Scientist: The target is an acyl-ACP thioesterase N-terminal hotdog domain-containing protein from Planctomycetia: MAVVFTRTFRVPDEDIDRQQHVNNVAFVRYVQDTAVAHWRAIAPADMQAAFTWVVRRHEIDYLRPGLPGDELEARTWVGEPSAATWERFTEISRPADGQLLVKCRTVWVLLDATTLRPRRVDARMTDLLGGGETPAE

The starting minibinder is: RSKFTLSDSDKALLQSYKTNFGEMPPEEVPEWIVEYHRQLAERFAAKGSPLGKAILKIFRENPDPKEAARKLREFFKENF

Predicted complex (target, then binder):
């Protein structure tokens, strides 16, 4: 069962579009910020110095709009890696009304931080980021 | 107090705990960090890690997140 990383944040005013909804592109940034926060909080300093990640693909379902002033909760976890790639799942919800706003699957690629060449995801990373089956709700 | 045989994953786990619990006052450690590391301890213990088992015991004895963070800081100072 995958280990879940959680991050909460308030929607910045600049992310609100003319329809008074959170801009759909801003949700992509929230997803990426959450993944980065997970890595930075958990990975040891030497691992962060040796490796970096780039996104290959986002698959996003926009289920309900975000609203001005919303406080949001992002829950993220990783599946099993495949060579240098690792799928990540992110759900963004609004705790005030219990609504799920966004579901996202992201494919990340692990790179050597110096050469920028792909590197195999190893057991240390899998163990620390807690990859596995989708957590029960 | 025993010395642990540490796998590479155990060494990485130790560093994550030192970063999140070793330098920060226990009351300032976010509860979601404490919960995340509790889940890691379960995972490592399930794989047979003696370090994971020792950490999991601390979480079981200290269900309050702030007290768990305090006990973890003490544990790592004493053993590492």
């Amino acid at each position: 069962m995958a280990v879940v990383f959680t991050r909460t944040f308030r929607v910045p005013d600049e992310d609100i579009d003319r329809q008074q909804h959170v801009n759909n592109v801003a949700f992509v940034r929230y997803v990426q910020d959450t993944a980065v926060a997970h890595w930075r909080a958990i990975a040891p300093a030497d691992m962060q110095a040796a490796f970096t990640w780039v996104v290959r693909r986002h698959e996003i379902d926009y289920l309900r709009p975000g609203l001005p002033g919303d406080e949001l909760e992002a829950r993220t976890w990783v599946g099993e890696p495949s060579a240098a790639t690792w799928e990540r799942f992110t759900e963004i919800s609004r705790p005030a009304d219990g609504q799920l706003l966004v579901k996202c699957r992201t494919v990340w690629v692990l790179l050597d931080a110096t050469t920028l060449r792909p590197r195999r995801v190893d057991a240390r990373m899998t163990d620390l980021l807690g990859g596995g089956e989708t957590p029960a709700e | 107090r025993s010395k642990f045989t540490l796998s590479d994953s155990d060494k990485a786990l130790l560093q994550s705990y030192k970063t999140n619990f070793g330098e920060m006052p226990p009351e300032e450690v976010p509860e979601w960090i404490v919960e995340y590391h509790r889940q890691l301890a379960e995972r490592f213990a399930a794989k047979g890690s003696p370090l994971g088992k020792a950490i999991l015991k601390i979480f079981r004895e200290n269900p309050d997140p702030k007290e768990a963070a305090r006990k973890l800081r003490e544990f790592f100072k004493e053993n590492f």

Every structure here is predicted, and every binding outcome is computed from those structures rather than measured.

The first round is D8W/Y36K. Binder Asp8 touches target Arg124. Binder Tyr36 nestles among target Val3, Val4, Phe5, His38 and Ile42, hydrogen-bonding to His38 and the Leu128 and Leu129 backbone. Is this variant a predicted improvement over the start?

Colleague: No, it's a large step backward. The binder can no longer be placed reliably. Burying a charge in that mostly hydrophobic pocket is probably costly, though Trp8 may contribute.

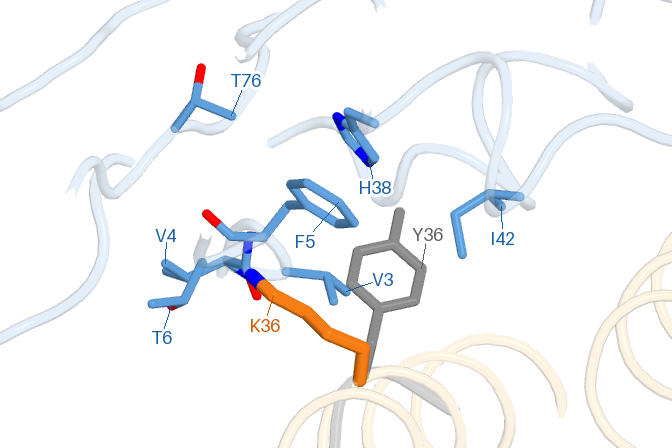
Y36K overlaid on the earlier pose near target Val3, Phe5, His38 and Ile42, with the old side chain gray, the new orange and target residues blue. Dashes in these pictures mark polar contacts in a single prediction; the text goes by what most predictions agree on, which may be fewer bonds.

Scientist: N20S/Y36F changes the same tyrosine plus binder Asn20, which hydrogen-bonds to the target's Ala41 backbone. Is the predicted effect on affinity positive, negative or null?

Colleague: Strongly negative, with no dependable docking. Phenylalanine keeps the ring but lacks the hydroxyl, so those hydrogen bonds may matter. The shorter Ser20 could also be responsible.

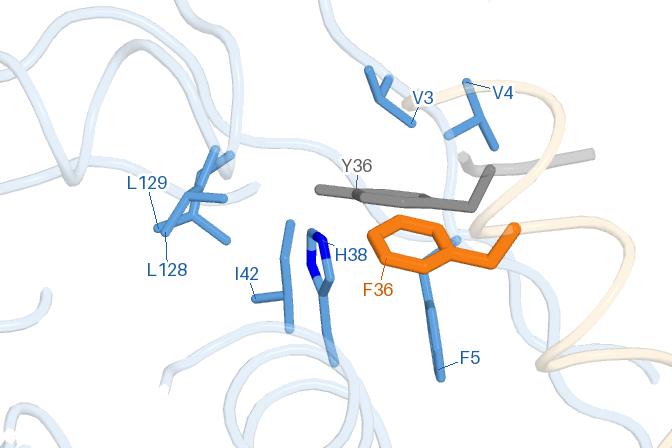
Y36F near target His38, Leu128 and Leu129.

Scientist: Y36N/R43A replaces the pocket tyrosine and binder Arg43, which touches target Gly130 and hydrogen-bonds to the Met1 and Gly131 backbone. Does it improve or worsen modelled binding?

Colleague: Worsens it greatly, leaving the placement uncertain. Asparagine probably underfills the pocket, and alanine cannot supply arginine's hydrogen bonds.

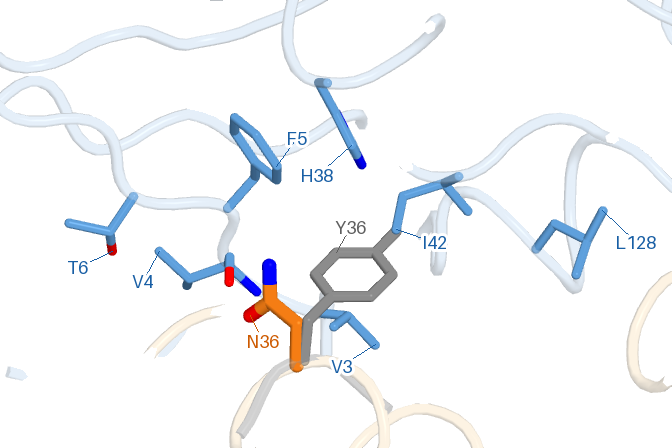
Y36N overlaid on the earlier pose near target Phe5, His38 and Ile42.

Scientist: L40F/R43F changes that arginine and its second-helix neighbour Leu40, which rests against target Leu128. Is this a predicted improvement over the current lead?

Colleague: No, it's far worse. No convincing complex emerges, even with Tyr36 intact. The rings may crowd the interface, and phenylalanine cannot bond to the target backbone as arginine does.

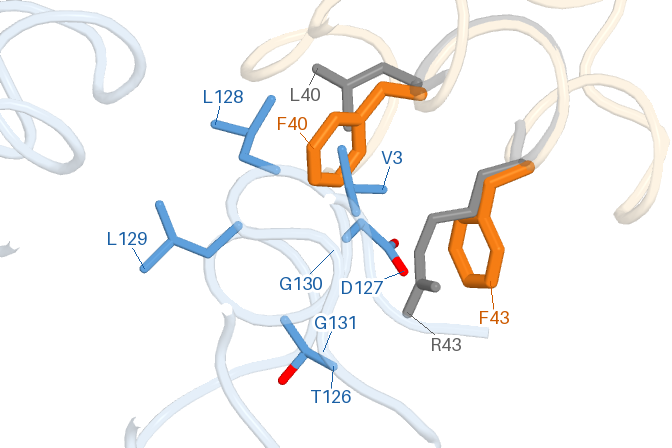
L40F/R43F overlaid on the earlier pose near target Val3, Leu128 and Gly130.

Scientist: Y36F/L40F alters the binder's pocket tyrosine and the leucine beside target Leu128. What is the expected effect on affinity?

Colleague: Sharply negative, and the new contacts are uncertain. The missing hydroxyl, the added bulk or both could explain it.

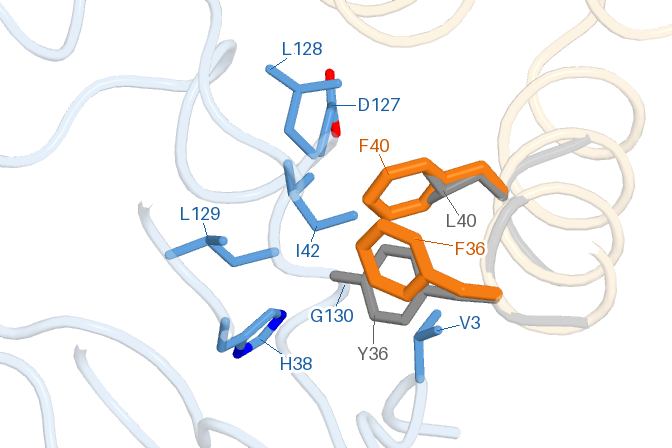
Y36F/L40F overlaid on the earlier pose near target Val3, His38 and Leu128.

Scientist: L13V/Y36T shrinks binder Leu13, which touches target Leu128, along with the pocket tyrosine. Can you tell me whether predicted binding improves or worsens?

Colleague: It worsens a great deal, with no trustworthy arrangement. Threonine has a hydroxyl, but is probably too short to reach tyrosine's partners. Val13 may lose packing too.

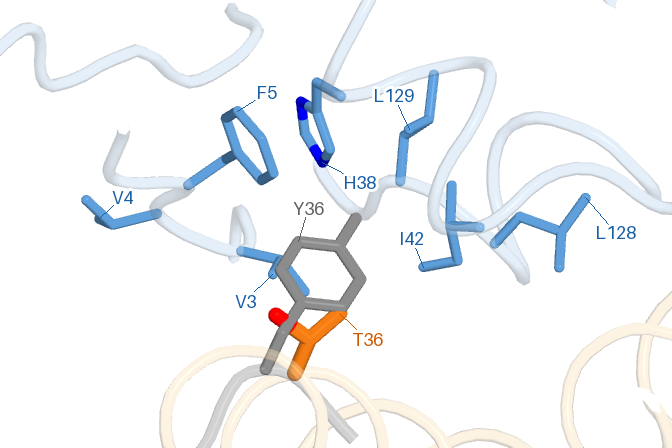
Y36T near target Phe5, His38 and Leu128.

Scientist: Y36L/Q39F replaces the pocket tyrosine and binder Gln39, which lies against target Val3. Is that expected to beat the current lead?

Colleague: No, it falls far behind, and its position is unresolved. Hydrophobic side chains alone seem insufficient here. The starting design remains the current lead.

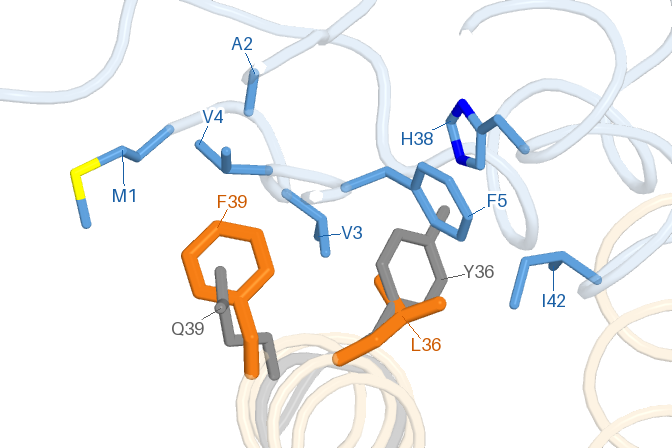
Y36L/Q39F overlaid on the earlier pose near target Val3, Val4 and His38.

Scientist: F44Y/K47N changes two partners of target Asp127: binder Phe44 leans against it, and Lys47 forms a salt bridge. Is the computed effect positive, negative or null?

Colleague: Negative. Tyr44 keeps its contact, but Asn47 only grazes Asp127. Losing the charge pair is a plausible cause, although binder Gln39 gains a hydrogen bond to the target's Val4 backbone.

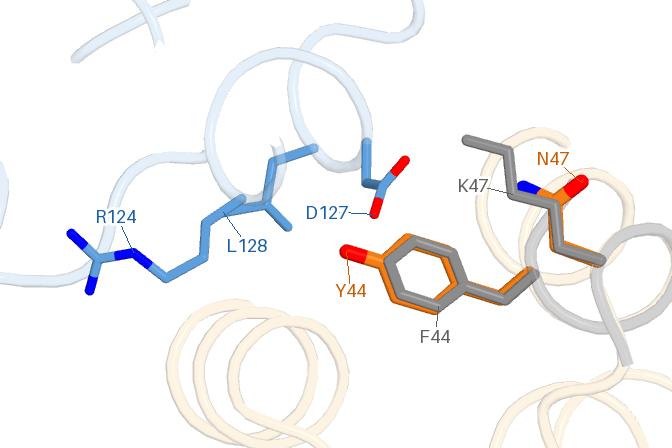
F44Y/K47N near target Arg124, Asp127 and Leu128.

Scientist: A12V/N20Y is in the binder's first helix, where Ala12 touches target Leu128 and Asn20 bonds to the Ala41 backbone. Does it improve or worsen predicted binding?

Colleague: Improves it, so both mutations carry forward. Val12 reaches target Arg124 as well as Leu128, while Tyr20 keeps the backbone bond and also rests against Ala41. Binder Trp32 now touches Ala41 too, and Gln39 bonds to the target's Val4 backbone, although binder Asp8, Ser9 and Leu13 lose packing. The larger side chains probably cover these hydrophobic patches better, but their contributions can't be separated.

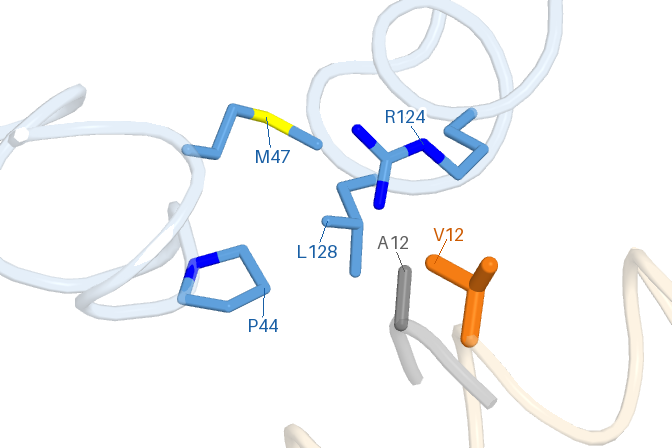
A12V near target Pro44, Arg124 and Leu128.

Scientist: In K18Q/R43K, binder Lys18 has no consistent partner, while Arg43 engages target Met1, Gly130 and Gly131. Is this a predicted improvement over the new lead?

Colleague: No, it's on par, so the lead stays. Gln18 remains unengaged. Lys43 preserves arginine's contacts and adds target Val3, while binder Leu40 loses target Leu128. Lysine's long, hydrogen-donating side chain seems an adequate substitute.

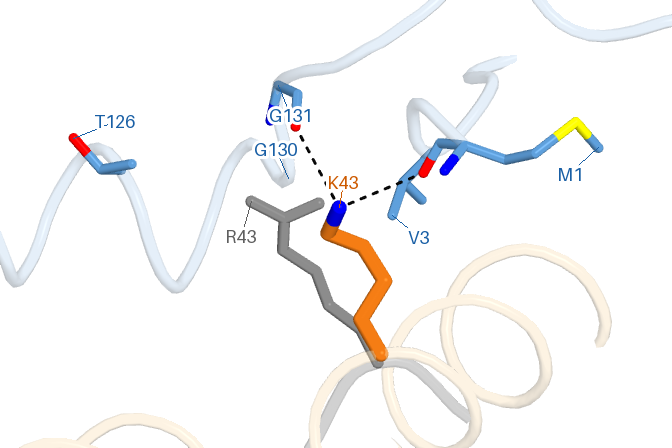
R43K near target Met1, Val3, Gly130 and Gly131.

Scientist: R43K/K53E pairs that swap of the backbone-binding arginine with one at binder Lys53, a third-helix residue without a regular target contact. What is the modelled effect on affinity?

Colleague: Essentially null, and neither is kept. Lys43 retains arginine's contacts, and Glu53 finds no lasting partner. Binder Tyr36 gains a backbone bond to target Leu129, while Leu40 again loses target Leu128. These shifts may offset each other.

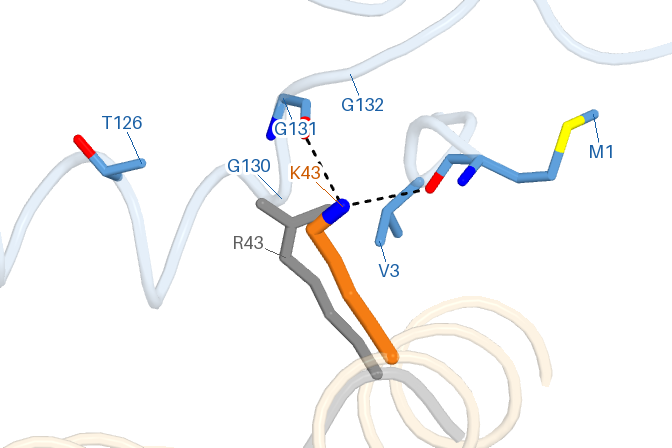
R43K near target Met1, Gly130, Gly131 and Gly132.

Scientist: W32N/R43K changes the same arginine and binder Trp32, which lies against target Phe5 and Ala41. Does predicted binding improve or worsen?

Colleague: It improves greatly, making this the current lead. Asn32 trades the ring's packing for a hydrogen bond to the target's Thr6 backbone, while Lys43 keeps arginine's contacts. R43K appears in two neutral variants, which hints that a small polar residue at 32 suits this target strand. Without W32N alone, though, the gain belongs to the pair.

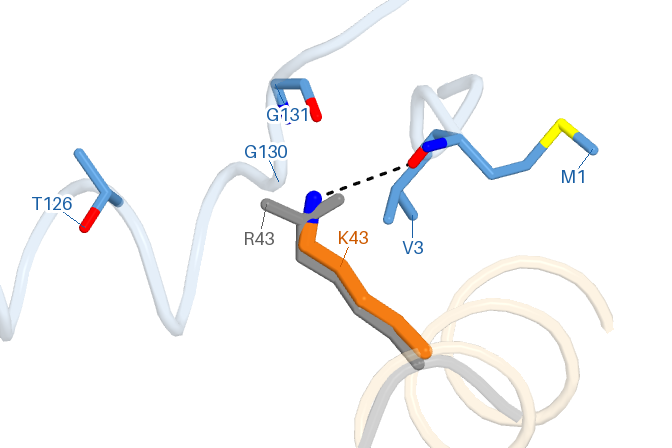
R43K near target Met1, Val3, Gly130 and Gly131.

Scientist: Consider Q39R/L40A. Binder Gln39 now touches target Val3 and Val4 and bonds to the Val4 backbone, while Leu40 touches Val3. Is the variant a predicted improvement?

Colleague: No, it's a major step backward. Arg39 only brushes Val3, though Ala40 still contacts it. Binder Phe44 loses target Asp127, while binder Leu13 and Ser16 regain contacts. Losing glutamine's hold on the strand probably hurts, as may shrinking the leucine.

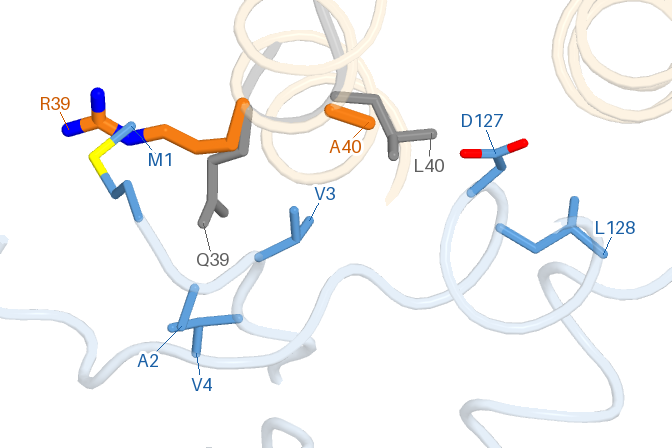
Q39R/L40A near target Val3, Val4 and Leu128.

Scientist: Y20M/K43L replaces the binder's tyrosine on target Ala41 and its lysine bridging target Met1 and Gly131. Is the computed effect positive, negative or null?

Colleague: Negative. Met20 only skims Ala41, and Leu43 hardly reaches target Met1, Val3 and Gly130. Neither side chain can donate a hydrogen bond, which likely explains the decline.

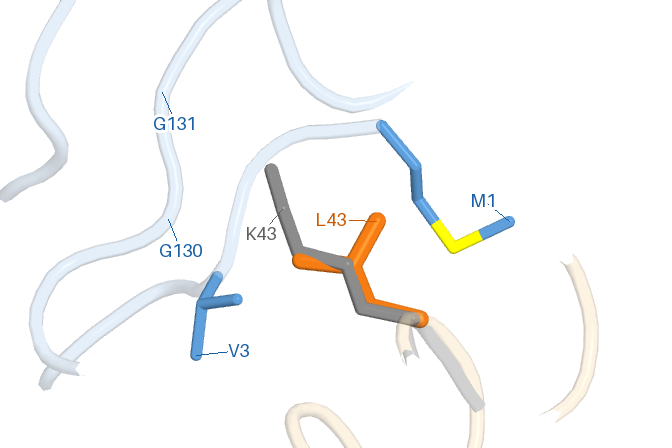
K43L near target Met1, Val3, Gly130 and Gly131.

Scientist: S9N/Q39W alters binder Ser9, hydrogen-bonded to target Asp127, and the glutamine holding target Val3 and Val4. Does it improve or worsen expected binding?

Colleague: Worsens it severely, with no reliable placement. Tryptophan may be too bulky beside the strand, and asparagine may not reproduce serine's bond.

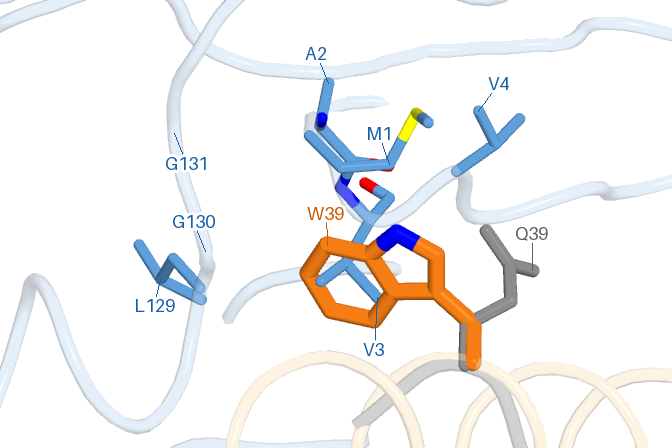
Q39W overlaid on the earlier pose near target Met1, Val3 and Val4.

Scientist: E31D/P50E changes Glu31 and Pro50, in the binder's second and third helices, neither consistently touching the target. Is it a predicted improvement?

Colleague: No, it's on par, and the lead is unchanged. Neither replacement engages the target steadily, which probably explains why.

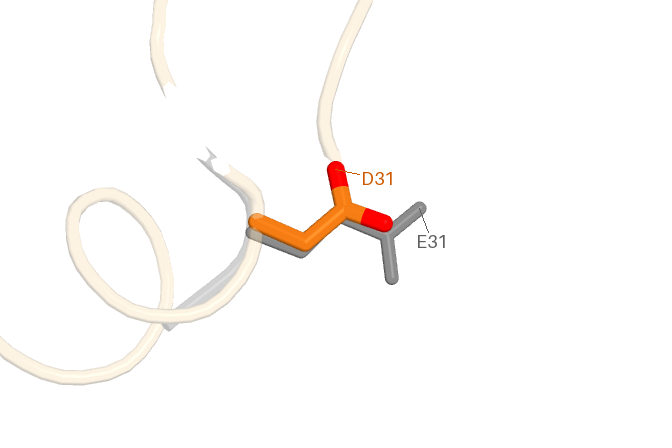
E31D, with no target residue close enough to be drawn.

Scientist: Which design is best overall?

Colleague: The one carrying A12V/N20Y/W32N/R43K, with a confidently modelled interface and far better predicted binding than the start: RSKFTLSDSDKVLLQSYKTYFGEMPPEEVPENIVEYHRQLAEKFAAKGSPLGKAILKIFRENPDPKEAARKLREFFKENF

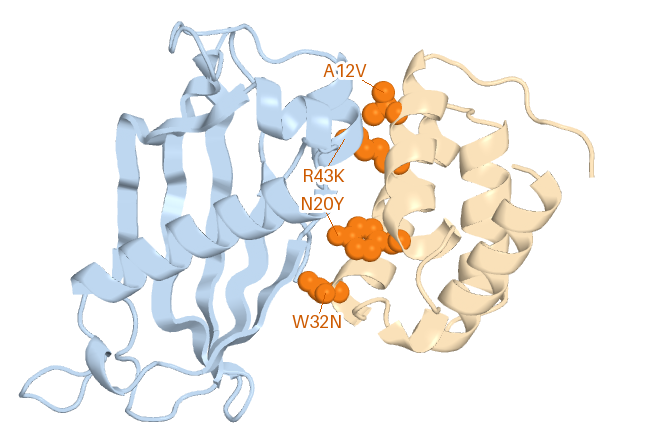
The final complex, with the target pale blue, the binder pale orange and side chains that differ from the start as orange spheres.

Scientist: What does this target want from a binder?

Colleague: The predictions favor hydrogen bonds to its backbone, supported by hydrophobic packing. Binder Tyr36 sits at the centre, filling the pocket and bonding to target His38 and the Leu128 and Leu129 backbone. Along the same helix, they favor a small amide at 32 for target Thr6, glutamine at 39 for Val4, and lysine or arginine at 43 for Met1 and Gly131, with Leu40 against target Val3.

On the binder's first helix, valine at 12 suits target Arg124 and Leu128, Gln15 rests against Pro44, and tyrosine at 20 suits Ala41. Binder Ser9, Phe44 and a positive charge at 47 surround target Asp127.

The predictions discourage replacing Tyr36, putting bulky aromatics at 39 or 40, using purely hydrophobic residues at 43, and removing the salt bridge. Because the mutations come in pairs, each of these single-position preferences remains an inference.